The target is the bacterial large ribosomal subunit protein uL23.

Target sequence: MKHPTQVIVRPLITEKGTMLRMLHNQYLFEVADDATKIDIKHALKQLYNVDAVKVRTMWVKPKPKRFGMRSQGYTKAWKKAIVTLKPDQTIEDFNL

Starting nanobody (VHH), numbered sequentially along the chain: QGQLVESGGGLVQPGGSLRLSCADAGDTSGIFARAWYRQAPGKERELVARIYQNGITEYADFVKGRFTISRDNAKSTLYLQMNSLKPEDTAMYYCARRQTDESAPGLKTYWGQGTRVTVSA

Here is the predicted structure of the unmutated complex.
Amino acid sequence: MKHPTQVIVRPLITEKGTMLRMLHNQYLFEVADDATKIDIKHALKQLYNVDAVKVRTMWVKPKPKRFGMRSQGYTKAWKKAIVTLKPDQTIEDFNL
Amino acid sequence: QGQLVESGGGLVQPGGSLRLSCADAGDTSGIFARAWYRQAPGKERELVARIYQNGITEYADFVKGRFTISRDNAKSTLYLQMNSLKPEDTAMYYCARRQTDESAPGLKTYWGQGTRVTVSA
Repeated sequence: MKHPTQVIVRPLITEKGTMLRMLHNQYLFEVADDATKIDIKHALKQLYNVDAVKVRTMWVKPKPKRFGMRSQGYTKAWKKAIVTLKPDQTIEDFNL
Repeated sequence: QGQLVESGGGLVQPGGSLRLSCADAGDTSGIFARAWYRQAPGKERELVARIYQNGITEYADFVKGRFTISRDNAKSTLYLQMNSLKPEDTAMYYCARRQTDESAPGLKTYWGQGTRVTVSA
């Protein structure tokens, strides 16, 4: 079992993500490529002491890099998680 | 556990540069993120930059490419390179470490004492 700090890579804080948090109590994360929904729920409990009622995951596809000057011209694919928390729970790390 | 000790602050003219250091002798197991925060007089403490365990960095909007967070894991030291400093950057700068703790669920935040940065016209 992966350590919780290896499952949850970072919170994703964007304008769209802020609206999802306020309207639907949904929190966005980058997660490990091999993280399962069960891993994510467990990690969130360990890291933030919160209870995820729903977890969705998706891949964010590679994007061309603007510079184009390197032999590799694409960003790396990464896994995004959309997490719904119980209504009375929040995560402070999303306050930038 | 362990103490975080910031250094490198001081008085600098607008447009100048400073490099802050944070020595952290604590055990690194369970680290989620390390960060620099600042607090100007009369204002709330605010994030400046954060680095996650996998090396991904985040910056507050006001940084606008002027600051760079980095780390040296061998020396257990966190850095903040600050360039193109403005009077608005005047604040006490704090190093922070967020990590798991065996004694309780949830990430814990450990703070340094702070180092003063003054940018005067």

Every structure and binding outcome here comes from computation rather than experiment.

## Step 1: L107W

The first replacement was L to W at position 107 in CDR3, where leucine lay against target L47 and Y48 and shared a backbone hydrogen bond with that L47. Putting tryptophan into the starting design loosened its predicted grip. No reliable bound structure emerged, possibly because the indole was too bulky for the space.

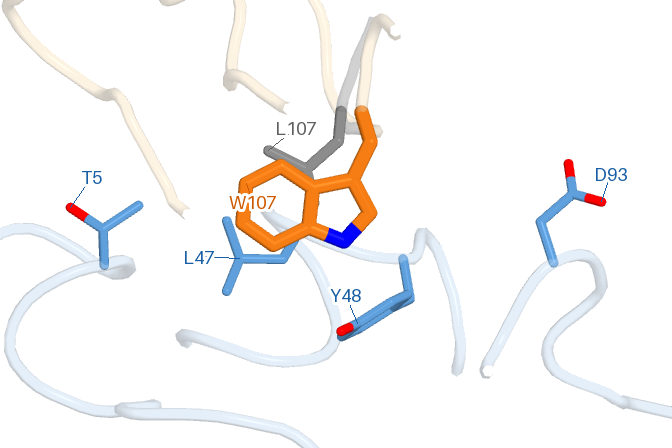
L107W near target L47 and Y48, with the old side chain gray, the new one orange and target residues blue. Throughout, dashed lines are the polar contacts of just the one model drawn; only those that persist from model to model count as bonds in the text.

## Step 2: N54W

Next came N to W at position 54, a CDR2 residue resting on target V9. According to the prediction, this variant bound worse than the current lead, still the starting design. Its placement was uncertain, though a large ring may simply fit poorly where a compact amide sat.

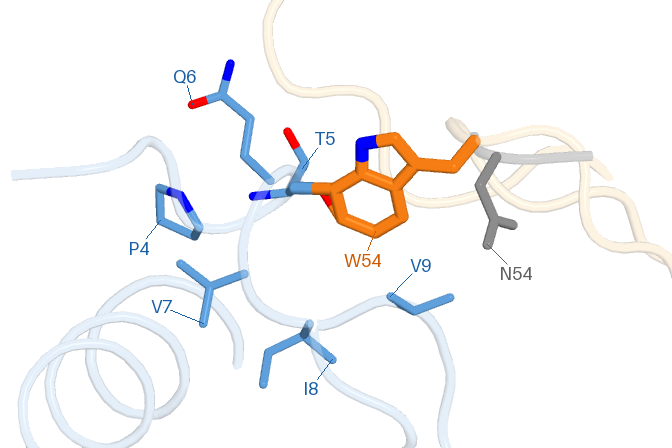
N54W beside target residues P4 through V9.

## Step 3: G106S

G to S at position 106 changed a CDR3 residue whose backbone hydrogen-bonded to that of target Q46. Versus the current lead, it was predicted to bind about equally well. The bond survived, as might be expected of one needing no side chain, although binder F32 lost contact with target L47. Glycine stayed.

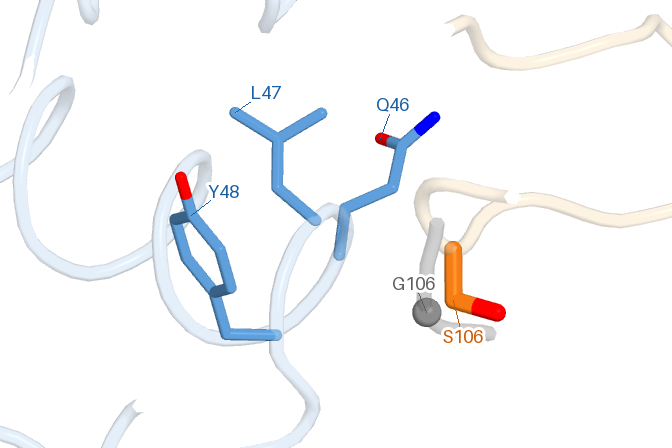
G106S with target Q46, L47 and Y48.

## Step 4: F32N

In CDR1, F to N at position 32 replaced a ring nestled against target T5, I8, L47 and Y48. With asparagine in place, the binder was expected to bind worse. The complex could not be modelled confidently; a small polar group was probably a poor match for this largely hydrophobic patch.

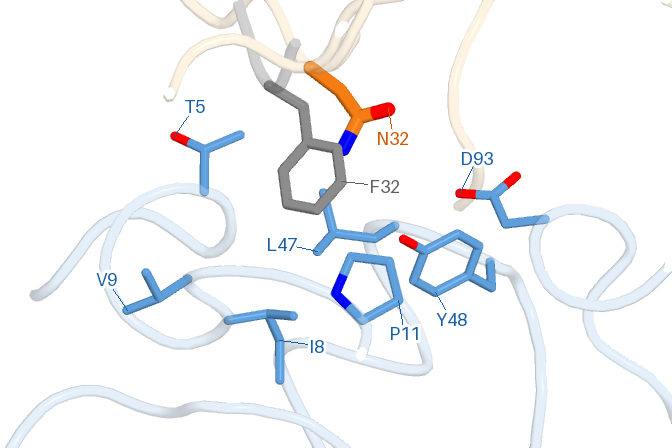
F32N among target residues including T5, I8, L47 and Y48.

## Step 5: F32R

F to R at position 32 removed the same ring from the same patch. Predicted binding went down, and there was no dependable pose to inspect. Arginine has plenty of length, but presumably its charge and flexibility suited the surface less well than a flat, nonpolar ring.

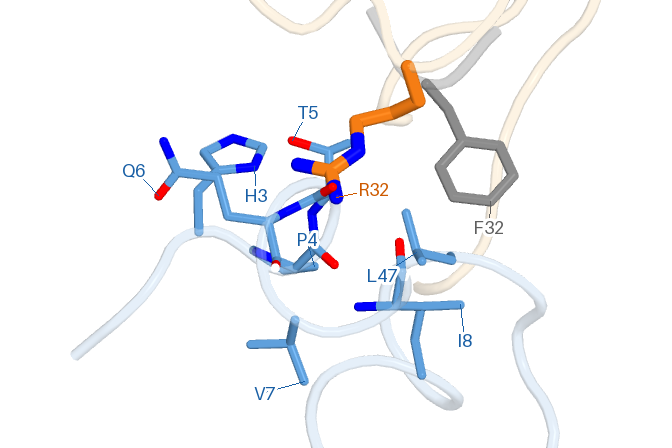
F32R laid onto the earlier design's pose, near target T5, I8 and L47.

## Step 6: G30Q

This step made G to Q at position 30 in CDR1, where glycine only grazed target H3 and T5. Adding it to the current lead improved the modelled grip, and it was carried forward. Glutamine leaned on target H3, likely supplying contact surface that glycine could not.

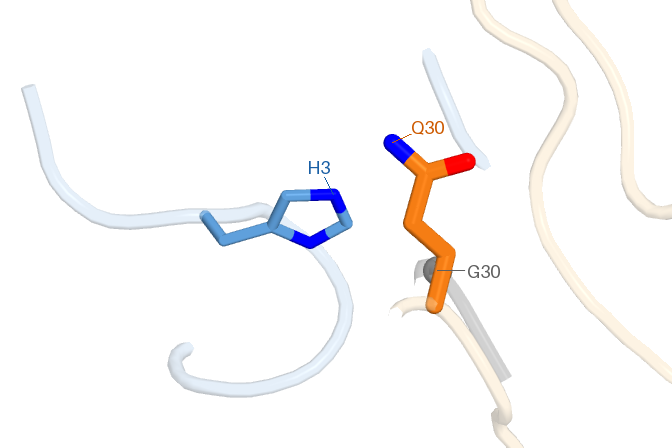
G30Q next to target H3.

## Step 7: R98K

R to K at position 98 altered a CDR3 arginine that, in the current lead, touched target L96 and hydrogen-bonded to its backbone. The prediction showed essentially no difference in binding, so arginine remained. Lysine kept the L96 contact without the hydrogen bond, suggesting that the bond added little here.

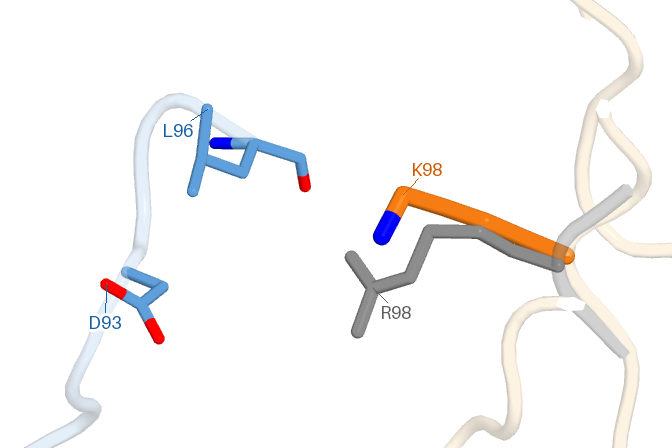
R98K with target D93 and L96.

## Step 8: A33Y

A to Y at position 33 enlarged a CDR1 residue that had no consistent contact with the target. Versus the current lead, the variant was computed to bind better, and it took over. Tyrosine lay against target D93 and hydrogen-bonded to it. Binder R50 also gained a hydrogen bond to the D93 backbone, and binder R98 settled against D93. The benefit probably came from this whole cluster.

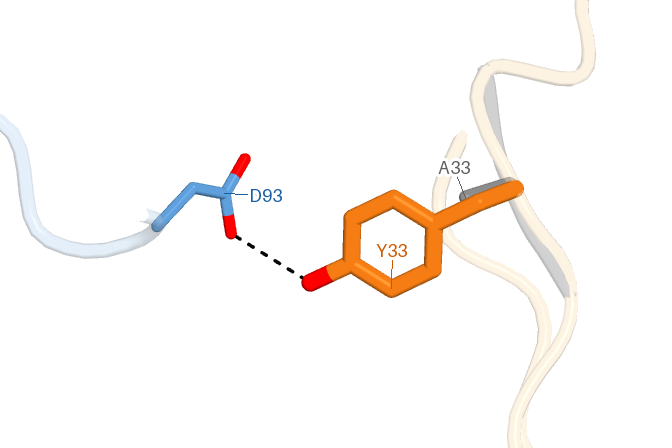
A33Y beside target D93.

## Step 9: L107F

L to F at position 107 revisited the leucine touching target L47 and Y48. With phenylalanine there, expected binding was weaker. The ring kept both neighbours and reached target T5, but the backbone hydrogen bond to target L47 disappeared. Accommodating the extra bulk may have pushed the loop out of alignment.

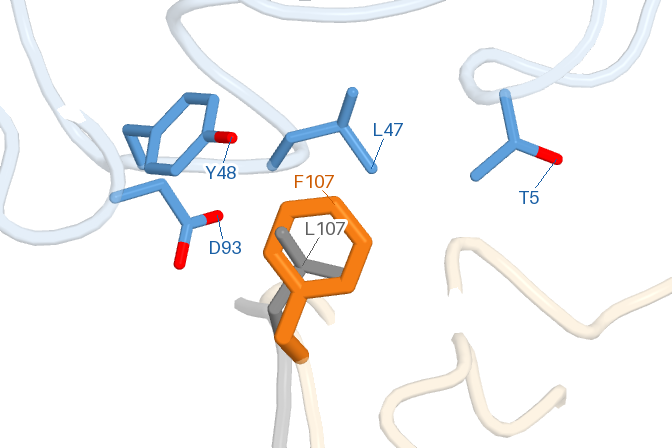
L107F with target T5, L47, Y48 and D93.

## Step 10: F32I

F to I at position 32 replaced a ring that by now contacted target T5, I8, V9 and P11. Predicted binding fell sharply, and no trustworthy pose was found. Hydrophobicity alone apparently was not enough: together with the asparagine and arginine results, this pointed to a need for the broad aromatic face.

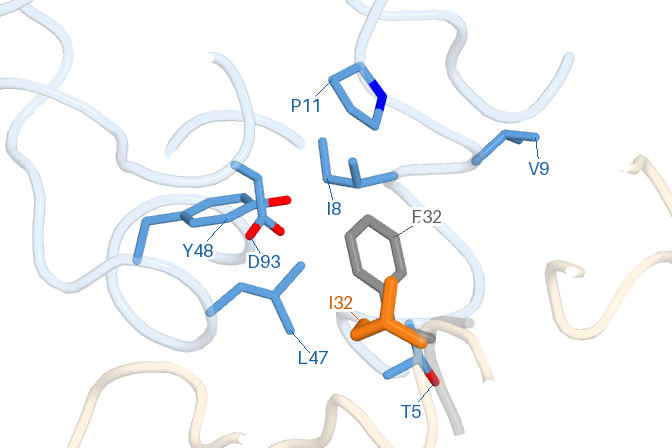
F32I amid target residues including T5, I8, V9 and P11.

## Step 11: L107V

L to V at position 107 shortened the side chain lying on target L47 and Y48. Building it into the current lead greatly loosened the computed grip. The binding geometry was unresolved, but valine may have lacked the reach, or its branching may have constrained the backbone. Leucine had now outperformed both larger and smaller substitutes.

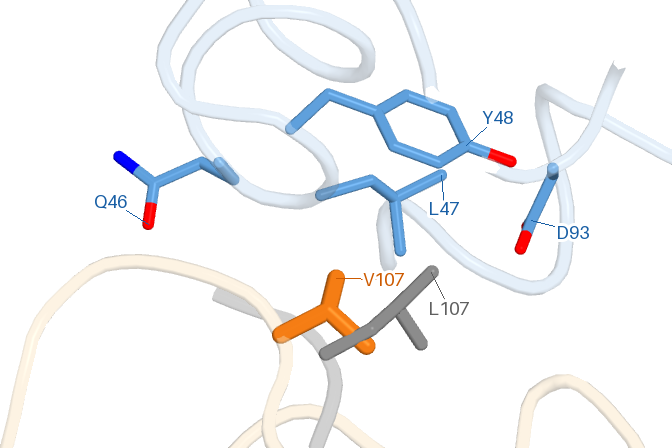
L107V near target Q46, L47 and Y48.

## Step 12: Y33K

Y to K at position 33 exchanged the tyrosine that touched and hydrogen-bonded to target D93. According to the prediction, the variant bound worse than the current lead. Despite its opposite charge, lysine did not pair with D93, bonding instead to the backbone of target N95 and L96. Binder R50 and R98 left D93 too, for N95 and L96 respectively, while binder P105 met target N49. The new contacts seemingly did not repay the loss of the D93 cluster.

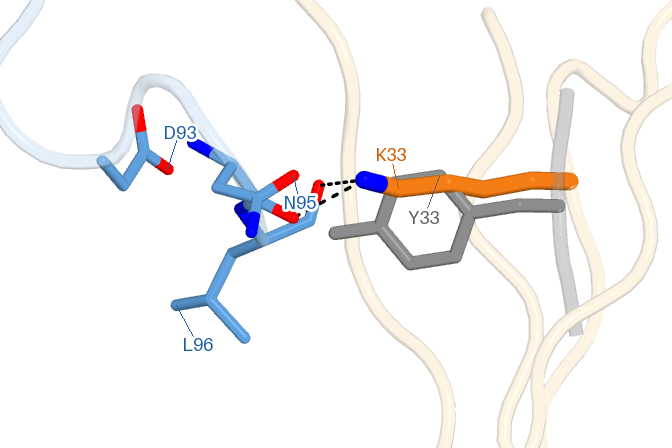
Y33K with target D93, N95 and L96.

## Step 13: G106M

G to M at position 106 added a long side chain where the binder's backbone paired with target Q46. Against the current lead, modelled binding was about equal, and glycine was retained. The hydrogen bond persisted, though binder F32 lost touch with target T5. As with serine, the main chain appeared to do the work.

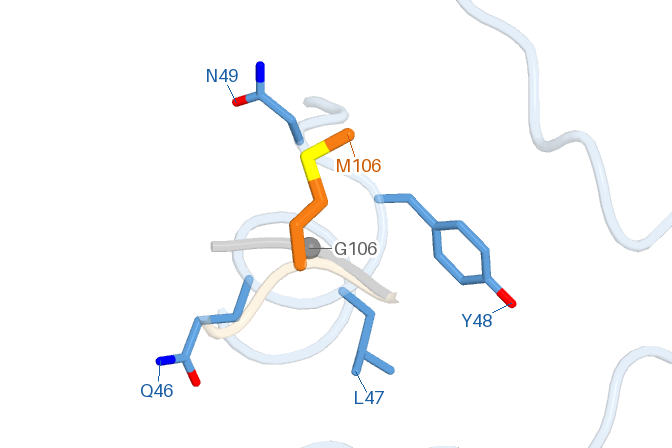
G106M alongside target residues Q46 through N49.

## Step 14: R50I

In CDR2, R to I at position 50 removed the arginine hydrogen-bonded to the backbone of target D93. With this replacement, the binder was expected to hold the target less well. Isoleucine made no lasting contact, probably because its side chain is shorter and cannot donate a hydrogen bond.

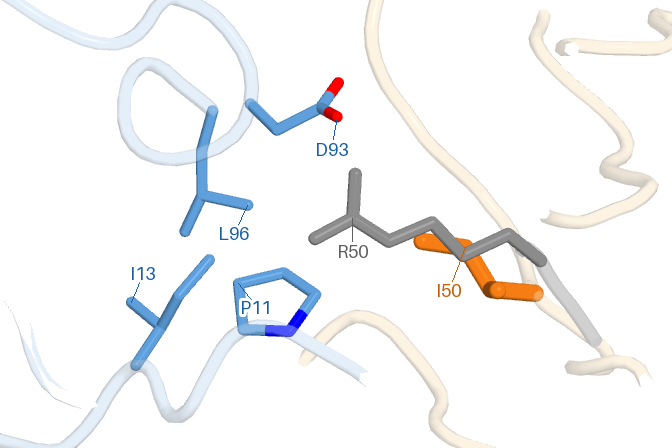
R50I with target P11, I13, D93 and L96.

## Step 15: I56D

I to D at position 56 changed a CDR2 residue lying against target R10. Predicted binding went up, making this variant the current lead. Aspartate kept the contact and added a salt bridge to R10, which seemingly outweighed repulsion from nearby target E30.

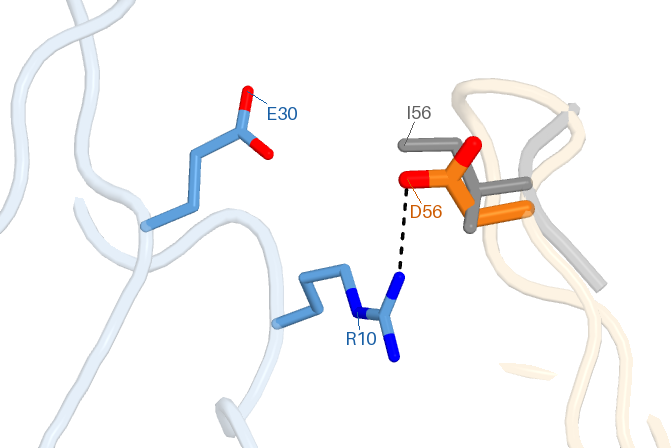
I56D near target R10 and E30.

## Step 16: R98K

R to K at position 98 was tried again, with the arginine now touching target D93 and forming salt bridges to it and to target E92. Introducing lysine improved the current lead's predicted grip, and it was kept. Lysine itself made no stable target contact, so its own interactions did not explain the gain. Elsewhere, binder F32 left target P11 and regained target L47 and Y48, while binder P105 picked up target N49. The binder may have seated itself better, an effect that would depend on its other residues, since this replacement was neutral in step 7.

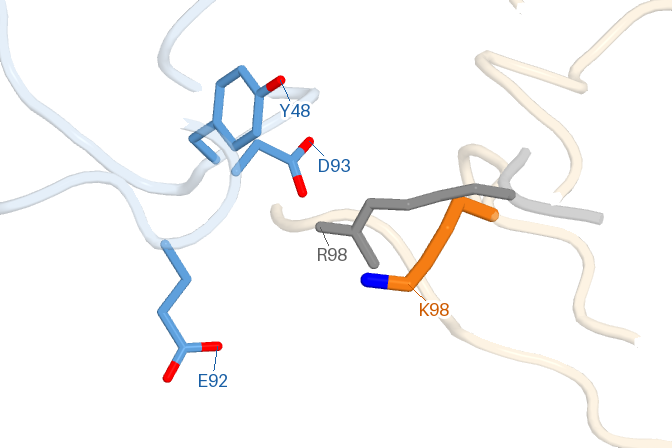
R98K with target Y48, E92 and D93.

## What the predictions favor

The best design came from step 16 and combined G30Q, A33Y, I56D and R98K. It was predicted to bind far better than the start, with a confidently modelled interface.

Final sequence: QGQLVESGGGLVQPGGSLRLSCADAGDTSQIFYRAWYRQAPGKERELVARIYQNGDTEYADFVKGRFTISRDNAKSTLYLQMNSLKPEDTAMYYCARKQTDESAPGLKTYWGQGTRVTVSA

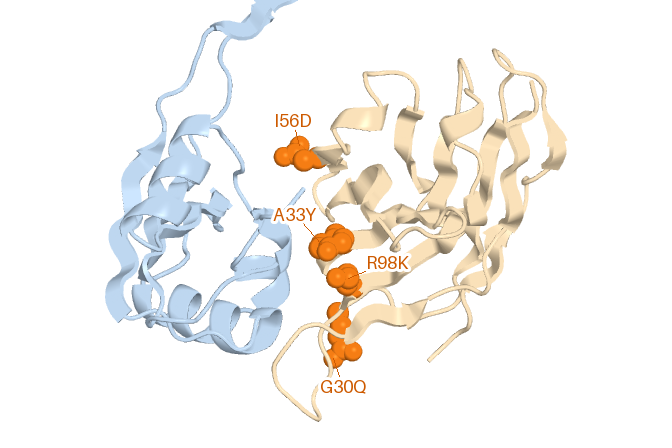
The whole final complex, with the target pale blue, the binder pale orange and side chains that differ from the start as orange spheres.

On the target patch formed by T5, I8, L47 and Y48, the predictions favor phenylalanine at binder position 32 and leucine at 107. Shape seems to matter, since even the hydrophobic substitutes I32 and V107 fared far worse. The backbone hydrogen bonds from binder 106 and 107 to target Q46 and L47 look worth preserving, although 106 accepted glycine, serine or methionine.

Around target D93, they favor tyrosine at binder 33 and arginine at 50, both long enough to form hydrogen bonds there. Target R10 suits acidic partners: binder D56 and E58 both formed salt bridges with it, with binder Y52 alongside, though positions 52 and 58 were never varied. Glutamine at binder 30 helped when introduced, but in the final model it was binder T100 that rested on target H3. Lysine at 98 was preferred only once Y33 and D56 were present.

In the binder, the predictions argue against giving up the ring at 32, using aromatics or valine at 107, and placing tryptophan at 54, lysine at 33 or isoleucine at 50.